Our target is KhpA, an RNA-binding protein from Bifidobacteriaceae. The site we are looking at spans helices, strands and nearby loops, and mixes hydrophobic side chains with several arginines.

Here is the target: MLAQAVEHLIKNIVDFPDDVSVKSHENARGELIRVRVNPEDIGRVIGRNGRTANAVRTVIQAISDHKVRVDIMDVRK

And here is our starting antibody Fv: VH: QVELVQSGAEVKKPGESLKISCKGSGYTFTSYIIGWVRQAPGKGLEWMGEINLMDSTIEYSPSFQGQVTISADKSISTAYLQWSSLKASDTAMYYCARRARSKPALAYWGQGTLVTVSS VL: DIALTQPASVSGSPGQSITISCTGTSSDDIDLEDLSWYQQHPGKAPKLMIYEVSKRPSGVSNRFSGSKSGNTASLTISGLQAEDEADYYCSSLSFKIFAKVFGGGTKLTVL

This is the structural model for those sequences.
């Protein structure tokens, strides 16, 4: 599953893997994967000029047979 | 102080092109997201789309996909909303608004640009 | 289709409390956990009053509060004042179109 792949990638780059959560929503236009991370990990996940987040998106899109959007957010408390 | 200043009111005819602007100041422009919201006269708010200034990705509402172009010039901290061929139904107030990349709420708003399209 | 449903108008007297509702079709279609409320006075830009259902931005009076139950979010204004007379919009992400949507708006009249 793409969501599990995203979760695996993000958990391996953050300092607080237990705070990582991933939800997937699908519709006729594709899939939205929403990732929530600890606020202290947001900068690491996005990376300089968005490089890390865009690299994750590139990999996930390359292994997908449909359009996928990955949104990165902080955890709600 | 965070501020979004939009270009002035426009009066146009159907078929003409138009590009309106939203200049951000008082913050790091390339660290946020600028969205565009339409409000037809006497009507409610409609989200049109947004540009992520960190990575230049653009998202459109399906209702506006292909109808407008969202863009930005990072060197002058300015976002744009643009039509290649205006219709009378494009008559509305257009707001830009800023959100953080991790928070979807639109916390800061421009003053609006009134666009009037009539024969 | 159906995005977010608000009553067209509500009214209240100064000093009273009023509540404006915002109902989504289902939790599968609308992200109610990330719902925001905006106030708009005539001729002015909207102002963010509540985000993430119940959080207030800095500078927003504690007379404004938000909550949700089921598929309905609520904006409550206590100690109603004349300046609260405005249009109020809820907004959230639609999972049906992967885009932000606004409710139809509610005109609050202070009598």
């Amino acid at each position: 599953m793409l969501a599990q792949a995203v979760e695996h990638l993000i958990k391996n780059i953050v300092d607080f893997p237990d705070d990582v959560s991933v939800k997937s929503h699908e519709n006729a236009r594709g899939e939205l994967i929403r990732v929530r991370v600890n606020p202290e990990d947001i900068g690491r996940v996005i990376g300089r000029n968005g490089r890390t987040a865009n690299a994750v998106r590139t990999v996930i899109q390359a292994i997908s047979d449909h359009k996928v959007r990955v949104d990165i957010m902080d955890v709600r408390k | 102080q965070v501020e979004l200043v939009q270009s002035g009111a426009e009066v146009k005819k159907p078929g003409e092109s138009l590009k309106i602007s939203c200049k951000g100041s008082g913050y790091t422009f390339t660290s946020y997201i600028i969205g565009w919201v339409r409000q037809a006269p006497g009507k409610g708010l409609e989200w049109m789309g947004e540009i992520n200034l960190m990575d230049s990705t653009i998202e459109y509402s399906p209702s506006f996909q292909g109808q407008v172009t969202i863009s930005a010039d990072k060197s002058i901290s300015t976002a744009y909303l643009q039509w290649s061929s205006l219709k009378a139904s494009d008559t509305a107030m257009y707001y830009c608004a800023r959100r953080a990349r991790s928070k979807p709420a639109l916390a800061y708003w421009g003053q609006g640009t009134l666009v009037t399209v009539s024969s | 289709d159906i995005a977010l449903t608000q009553p067209a108008s509500v009214s209240g007297s100064p000093g009273q409390s009023i509540t404006i509702s915002c109902t989504g079709t289902s939790s599968d279609d609308i992200d109610l956990e990330d719902l925001s409320w905006y106030q708009q006075h005539p001729g002015k830009a909207p102002k963010l009053m509540i985000y993430e259902v119940s959080k207030r931005p800095s500078g927003v009076s504690n007379r404004f509060s938000g909550s949700k139950s089921g598929n309905t979010a609520s904006l409550t204004i206590s100690g109603l004042q004349a300046e609260d007379e405005a249009d109020y919009y809820c907004s959230s992400l639609s999972f049906k179109i992967f885009a932000k949507v606004f409710g139809g708006g509610t005109k609050l009249t202070v009598l």

Binder residues carry H: or L: for the heavy or light chain, target residues have no prefix, and numbering runs sequentially along each chain. Every structure and every effect on binding comes from computation, not experiment. Each mutant is built on, and compared with, the best design so far, which we call the parent sequence.

## Mutant 1: L:Lys96→Ser

Swapping in L:Lys96→Ser is predicted to leave a far weaker binder. The lysine, in CDR-L3, makes a backbone hydrogen bond to Asn27. The mutant cannot be placed reliably on the target, so we have no new contacts to explain the drop.

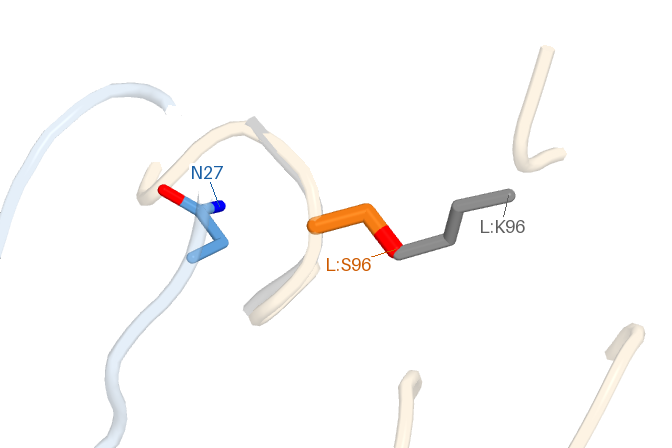
L:Lys96→Ser beside Asn27, with the old side chain gray, the new one orange and target residues blue. Throughout, dashed lines are the polar contacts of just the one model drawn; the discussion ignores those that don't recur across predictions.

## Mutant 2: L:Lys96→Trp

Here L:Lys96→Trp sharply lowers predicted binding. Again no trustworthy pose emerges, and we cannot tell what becomes of the Asn27 bond. In this parent sequence, a small replacement and a bulky one both fare badly.

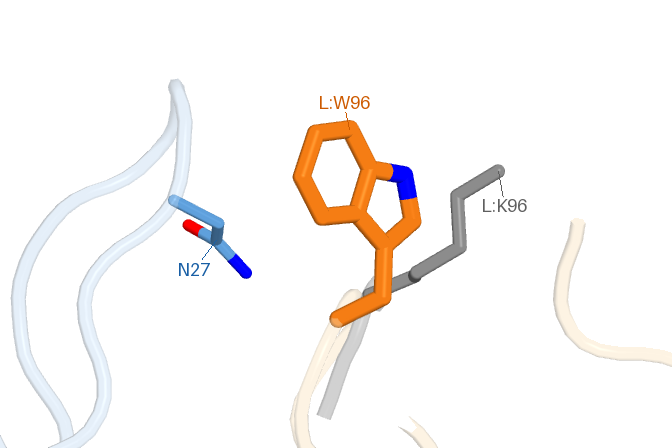
L:Lys96→Trp near Asn27, laid onto the parent's pose.

## Mutant 3: three light-chain edits

Between the parent sequence and a mutant with L:Asp31→Tyr, L:Asp34→Trp and L:Ile97→Glu, the better predicted binder is the parent, by far. Both CDR-L1 aspartates form salt bridges with Arg34, and L:Asp34 also pairs with Arg76, while L:Ile97 only grazes Asn27 and Arg29. Losing those charge pairs plausibly hurts, but the mutant's pose is uncertain and we cannot blame one edit.

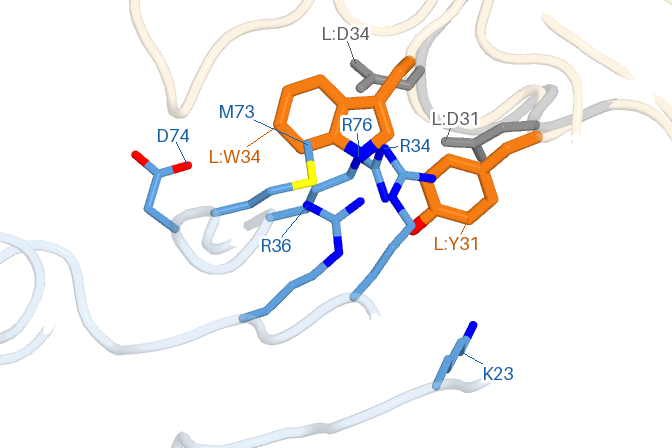
L:Asp31→Tyr and L:Asp34→Trp laid onto the parent's pose, near Arg34, Arg36 and Arg76.

## Mutant 4: H:Arg101→Tyr

Putting H:Arg101→Tyr into CDR-H3 is expected to give a far stronger binder. The arginine rests against Ile46. Tyrosine keeps that contact, adds Ile72 and Arg57, and hydrogen-bonds to Arg57. A neutral ring with a polar tip seems well suited to a hydrophobic patch bordered by positive charge. Elsewhere, H:Ser102 reaches Ile42, though L:Asp34 loses its bridge to Arg76. We carry this edit forward.

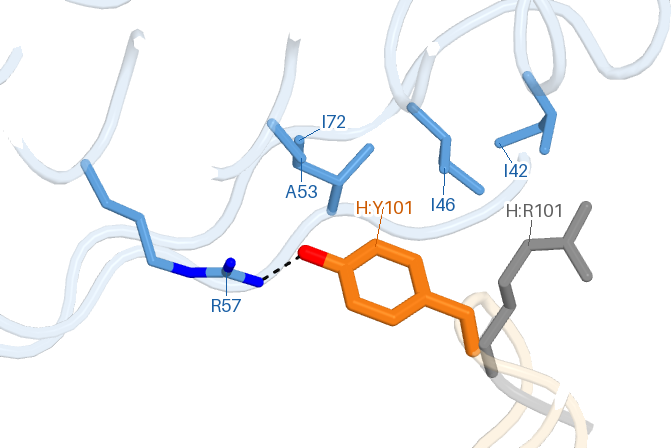
H:Arg101→Tyr among Ile42, Ile46, Arg57 and Ile72.

## Mutant 5: edits in CDR-H2 and CDR-L3

Together, H:Asp55→Glu, L:Leu93→Phe and L:Lys96→Ser raise predicted binding. The glutamate keeps the salt bridge to Arg57 and adds a backbone hydrogen bond to Asn54. Phenylalanine settles against Leu32, Arg34 and Arg69, which leucine hardly reaches, and L:Asp31 gains bridges to Arg36 and Arg76.

Notice that the serine, so costly in mutant 1, now keeps the Asn27 bond, so its effect apparently depends on the surrounding sequence. All three edits enter the parent sequence, with none singled out for credit.

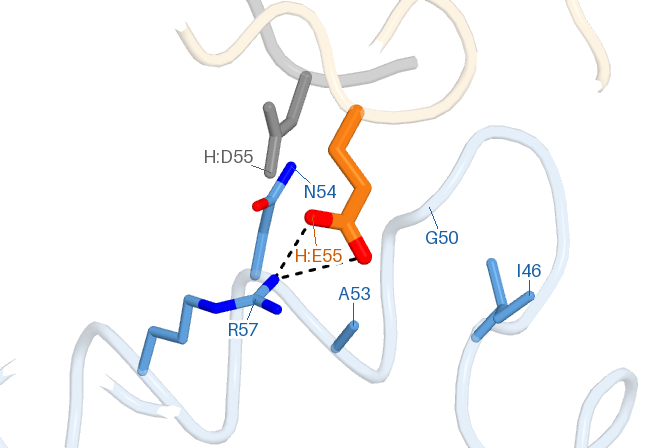
H:Asp55→Glu beside Ala53, Asn54 and Arg57.

## Mutant 6: edits in three loops

Set the parent sequence against a mutant with H:Glu59→Gln, L:Glu33→Tyr and L:Phe93→Gln, and the prediction strongly favors the parent. At H:59, a salt bridge to Arg69 becomes a hydrogen bond. L:Tyr33 lies against Arg76 as the glutamate does, while L:Gln93 gives up most of the ring's packing. Two contacts with Arg69 weaken at once, which may contribute, but the edits are not separated.

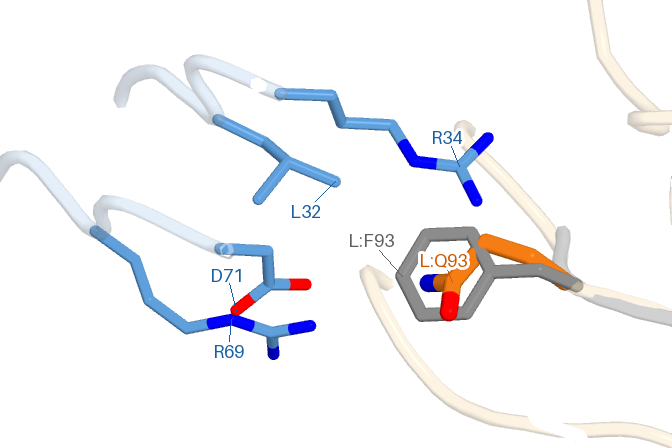
L:Phe93→Gln with Leu32, Arg34 and Arg69.

## Mutant 7: H:Tyr101→Arg

Swapping back with H:Tyr101→Arg leaves a far weaker binder in the model. The pose shifts, and arginine meets Ile42 and pairs with Asp74, in place of tyrosine's contacts with Ile46, Ile72 and Arg57. Neighboring H:Ser102 loses its packing and a hydrogen bond to Asp74. The new salt bridge apparently cannot replace the ring's fit.

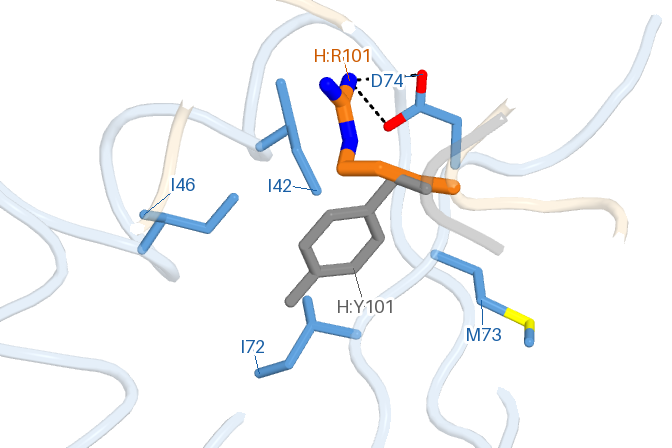
H:Tyr101→Arg near Ile42, Ile46, Ile72 and Asp74, with the parent laid onto the new pose.

## Mutant 8: L:Phe93→Leu

Here L:Phe93→Leu keeps predicted binding about steady. Leucine only brushes Leu32, Arg34 and Arg69, and L:Asp31 loses two salt bridges, so visible contacts can go at little cost. This suggests that phenylalanine is not the main source of mutant 5's gain. It stays in the parent sequence nonetheless.

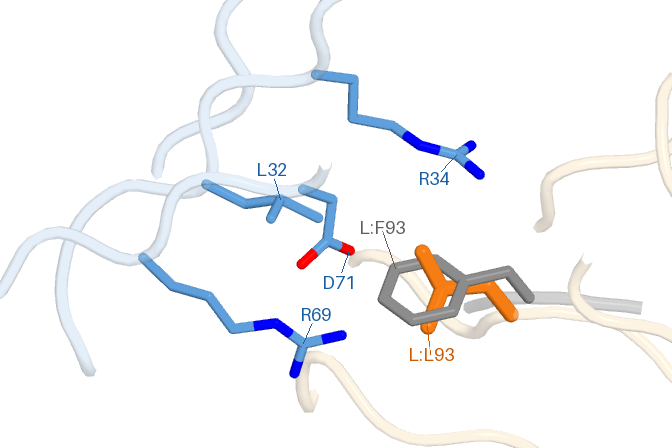
L:Phe93→Leu facing Leu32, Arg34 and Arg69.

## Mutant 9: L:Phe93→Tyr

Of the parent sequence and the L:Phe93→Tyr mutant, the better predicted binder is the parent. The ring still covers Leu32 and Arg34, but packing against Arg69 gives way to a hydrogen bond, and L:Phe98 loses its backbone bond to that arginine. Since leucine is tolerated, the added hydroxyl may be the trouble.

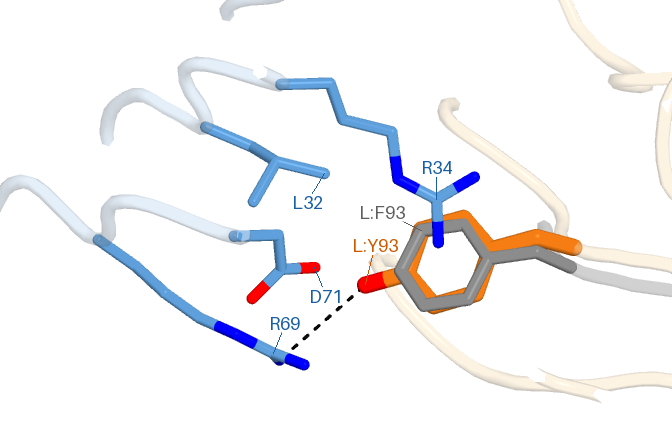
L:Phe93→Tyr beside Leu32, Arg34 and Arg69.

## Mutant 10: H:Lys103→Gly

Introducing H:Lys103→Gly is predicted to weaken the binder greatly. This CDR-H3 lysine lies along Asp74 and forms a salt bridge with it, whereas glycine merely skims Met73. H:Tyr101 and H:Ser102 lose contacts too, so the missing charge and added flexibility may unsettle the whole loop.

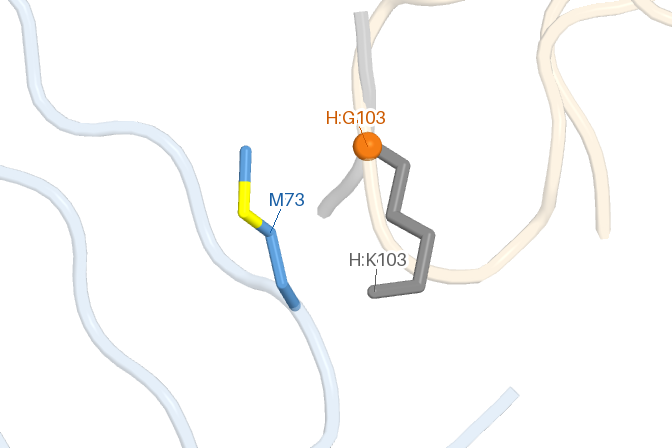
H:Lys103→Gly near Met73, with the parent laid onto the new pose.

## Mutant 11: L:Phe98→Gln

Here L:Phe98→Gln steeply lowers computed binding. This CDR-L3 phenylalanine nestles among His25, Asn27, Gly30, Glu31 and Leu32. Glutamine keeps only Leu32 and the backbone hydrogen bond to Arg69, which points to lost packing as the likely cost.

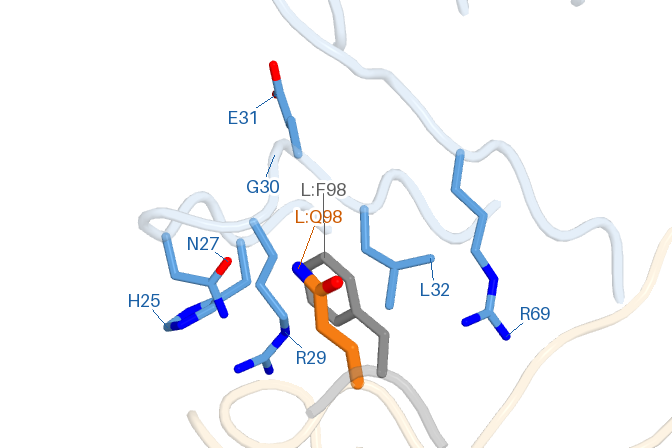
L:Phe98→Gln among His25, Asn27, Leu32 and Arg69.

## Mutant 12: L:Phe98→Leu

Between the parent sequence and the L:Phe98→Leu mutant, the parent is expected to bind far better. Leucine also holds on to Leu32 alone, and the Arg69 bond goes. Hydrophobicity by itself seems insufficient, and this surface probably needs a broad, flat ring.

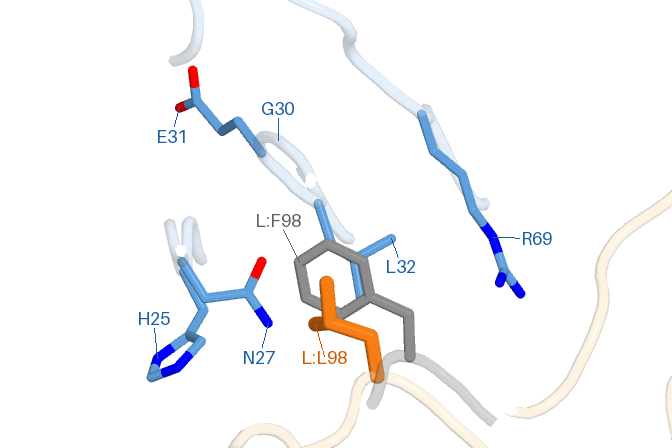
L:Phe98→Leu with His25, Asn27, Leu32 and Arg69.

## Mutant 13: L:Asp34→Arg

Swapping in L:Asp34→Arg gives a far weaker predicted binder. In the current parent sequence, this aspartate bridges Arg34, Arg36 and Arg76. Arginine pairs with Asp71 instead, and H:Glu59 loses its hold on Arg69. Repulsion from the arginine cluster probably rearranges the interface.

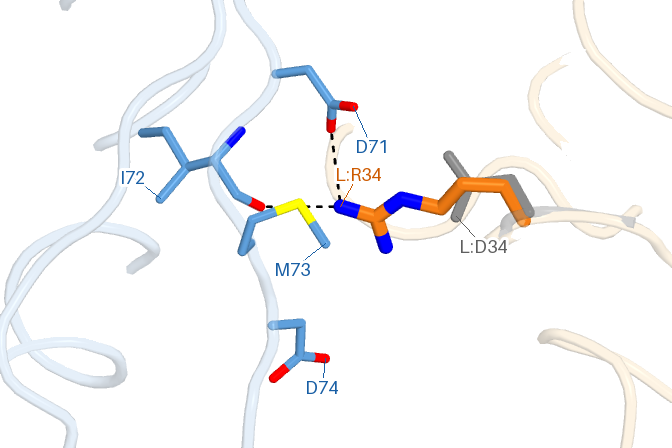
L:Asp34→Arg near Asp71, Met73 and Asp74, with the parent laid onto the new pose.

## Mutant 14: H:Met54→Ile

Here H:Met54→Ile, in CDR-H2, raises predicted binding. Methionine leans on Ile46, while isoleucine makes only glancing contact with Ile46, Gly50 and Asn54, and H:Tyr101 loses its hydrogen bond to Arg57. The contacts do not explain the gain. The edit joins the parent sequence.

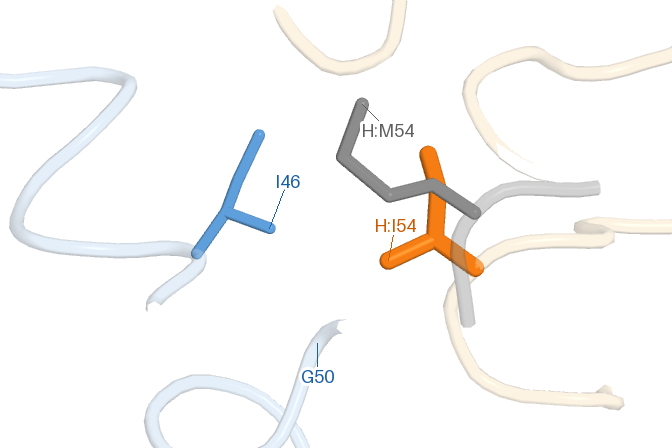
H:Met54→Ile beside Ile46 and Gly50.

## Mutant 15: L:Ile97→Gln

Of the parent sequence and the L:Ile97→Gln mutant, neither is predicted to bind clearly better. Isoleucine scarcely meets Asn27 and Arg29. Glutamine adds a backbone hydrogen bond to Arg29, while L:Phe93 slips off Arg69, and these changes may cancel. We keep the isoleucine.

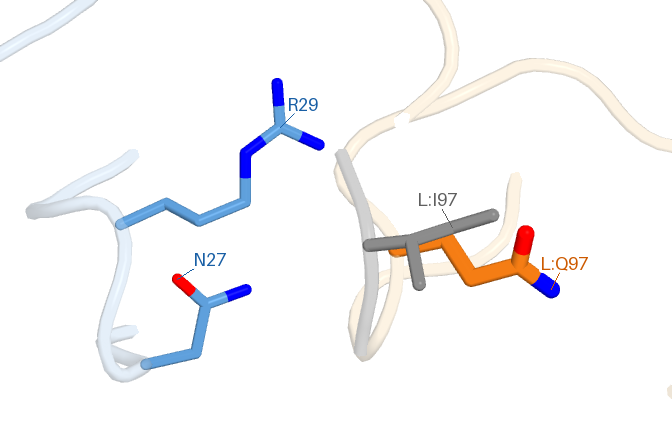
L:Ile97→Gln next to Asn27 and Arg29.

## Mutant 16: edits in CDR-H3 and CDR-L3

Combining H:Tyr101→Leu, H:Lys103→Tyr and L:Phe95→Trp is expected to leave a much weaker binder. Leucine keeps Ile72 but trades Ile46 for Ile42 and Met73. H:Tyr103 rests on Arg76, giving up the Asp74 salt bridge. Tryptophan preserves phenylalanine's contacts with His25, Asn27, Leu32 and Arg34, so suspicion falls on the heavy-chain edits, though none is isolated.

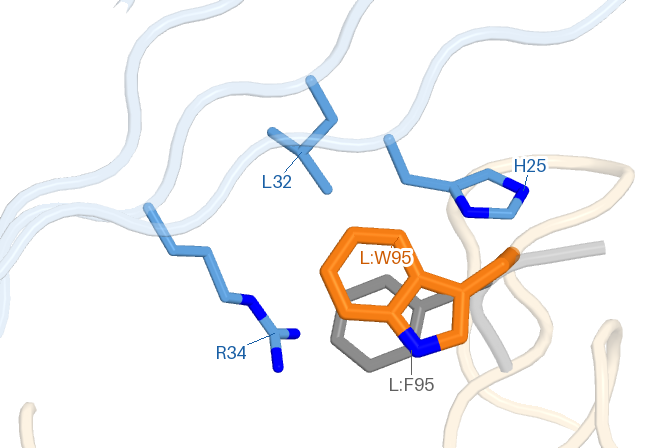
L:Phe95→Trp against His25, Leu32 and Arg34.

## Mutant 17: L:Asp34→Ile

Here L:Asp34→Ile lowers predicted binding. Isoleucine touches Met73 but forfeits the bridges to Arg34, Arg36 and Arg76. The penalty is milder than with arginine, consistent with removing a helpful charge costing less than reversing it.

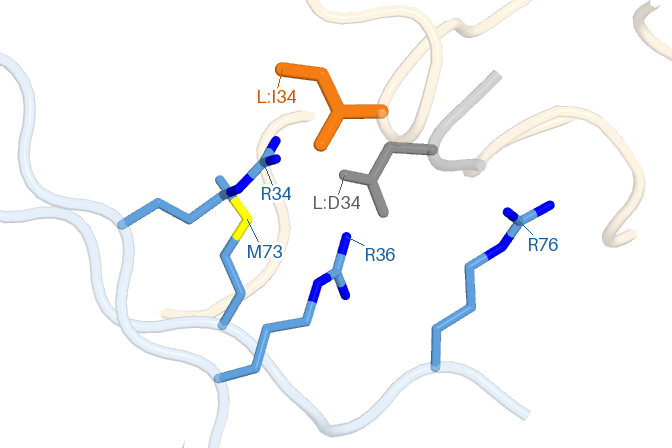
L:Asp34→Ile among Arg34, Arg36, Met73 and Arg76.

## What the target wants

The best design overall is mutant 14, predicted to bind far better than the start. It carries H:Met54→Ile, H:Asp55→Glu, H:Arg101→Tyr, L:Leu93→Phe and L:Lys96→Ser.

Here is its sequence: VH: QVELVQSGAEVKKPGESLKISCKGSGYTFTSYIIGWVRQAPGKGLEWMGEINLIESTIEYSPSFQGQVTISADKSISTAYLQWSSLKASDTAMYYCARRAYSKPALAYWGQGTLVTVSS VL: DIALTQPASVSGSPGQSITISCTGTSSDDIDLEDLSWYQQHPGKAPKLMIYEVSKRPSGVSNRFSGSKSGNTASLTISGLQAEDEADYYCSSFSFSIFAKVFGGGTKLTVL

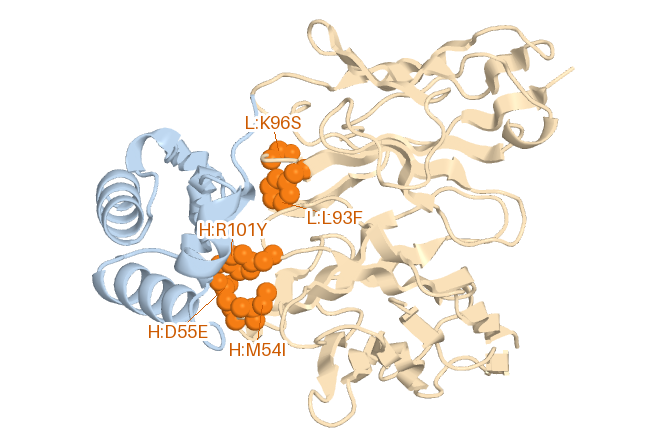
The final complex, with the target pale blue, the binder pale orange and side chains that differ from the start as orange spheres.

So what do we take away? The predictions favor two aromatic anchors: tyrosine at H:101, against Ile46 and Ile72, and phenylalanine at L:98, across the surface from His25 to Leu32. Around them they favor matching charges, with aspartate at L:34 facing the arginine cluster and lysine at H:103 facing Asp74. Acids at H:55 and H:59 pair with Arg57 and Arg69, although neither is tested alone.

The predictions also prefer isoleucine to methionine at H:54, accept phenylalanine or leucine at L:93, and leave some freedom at L:97. They argue against polar groups at L:93, against replacing either anchor ring, and against removing the charges at L:34 and H:103, even when the replacement finds a new contact of its own.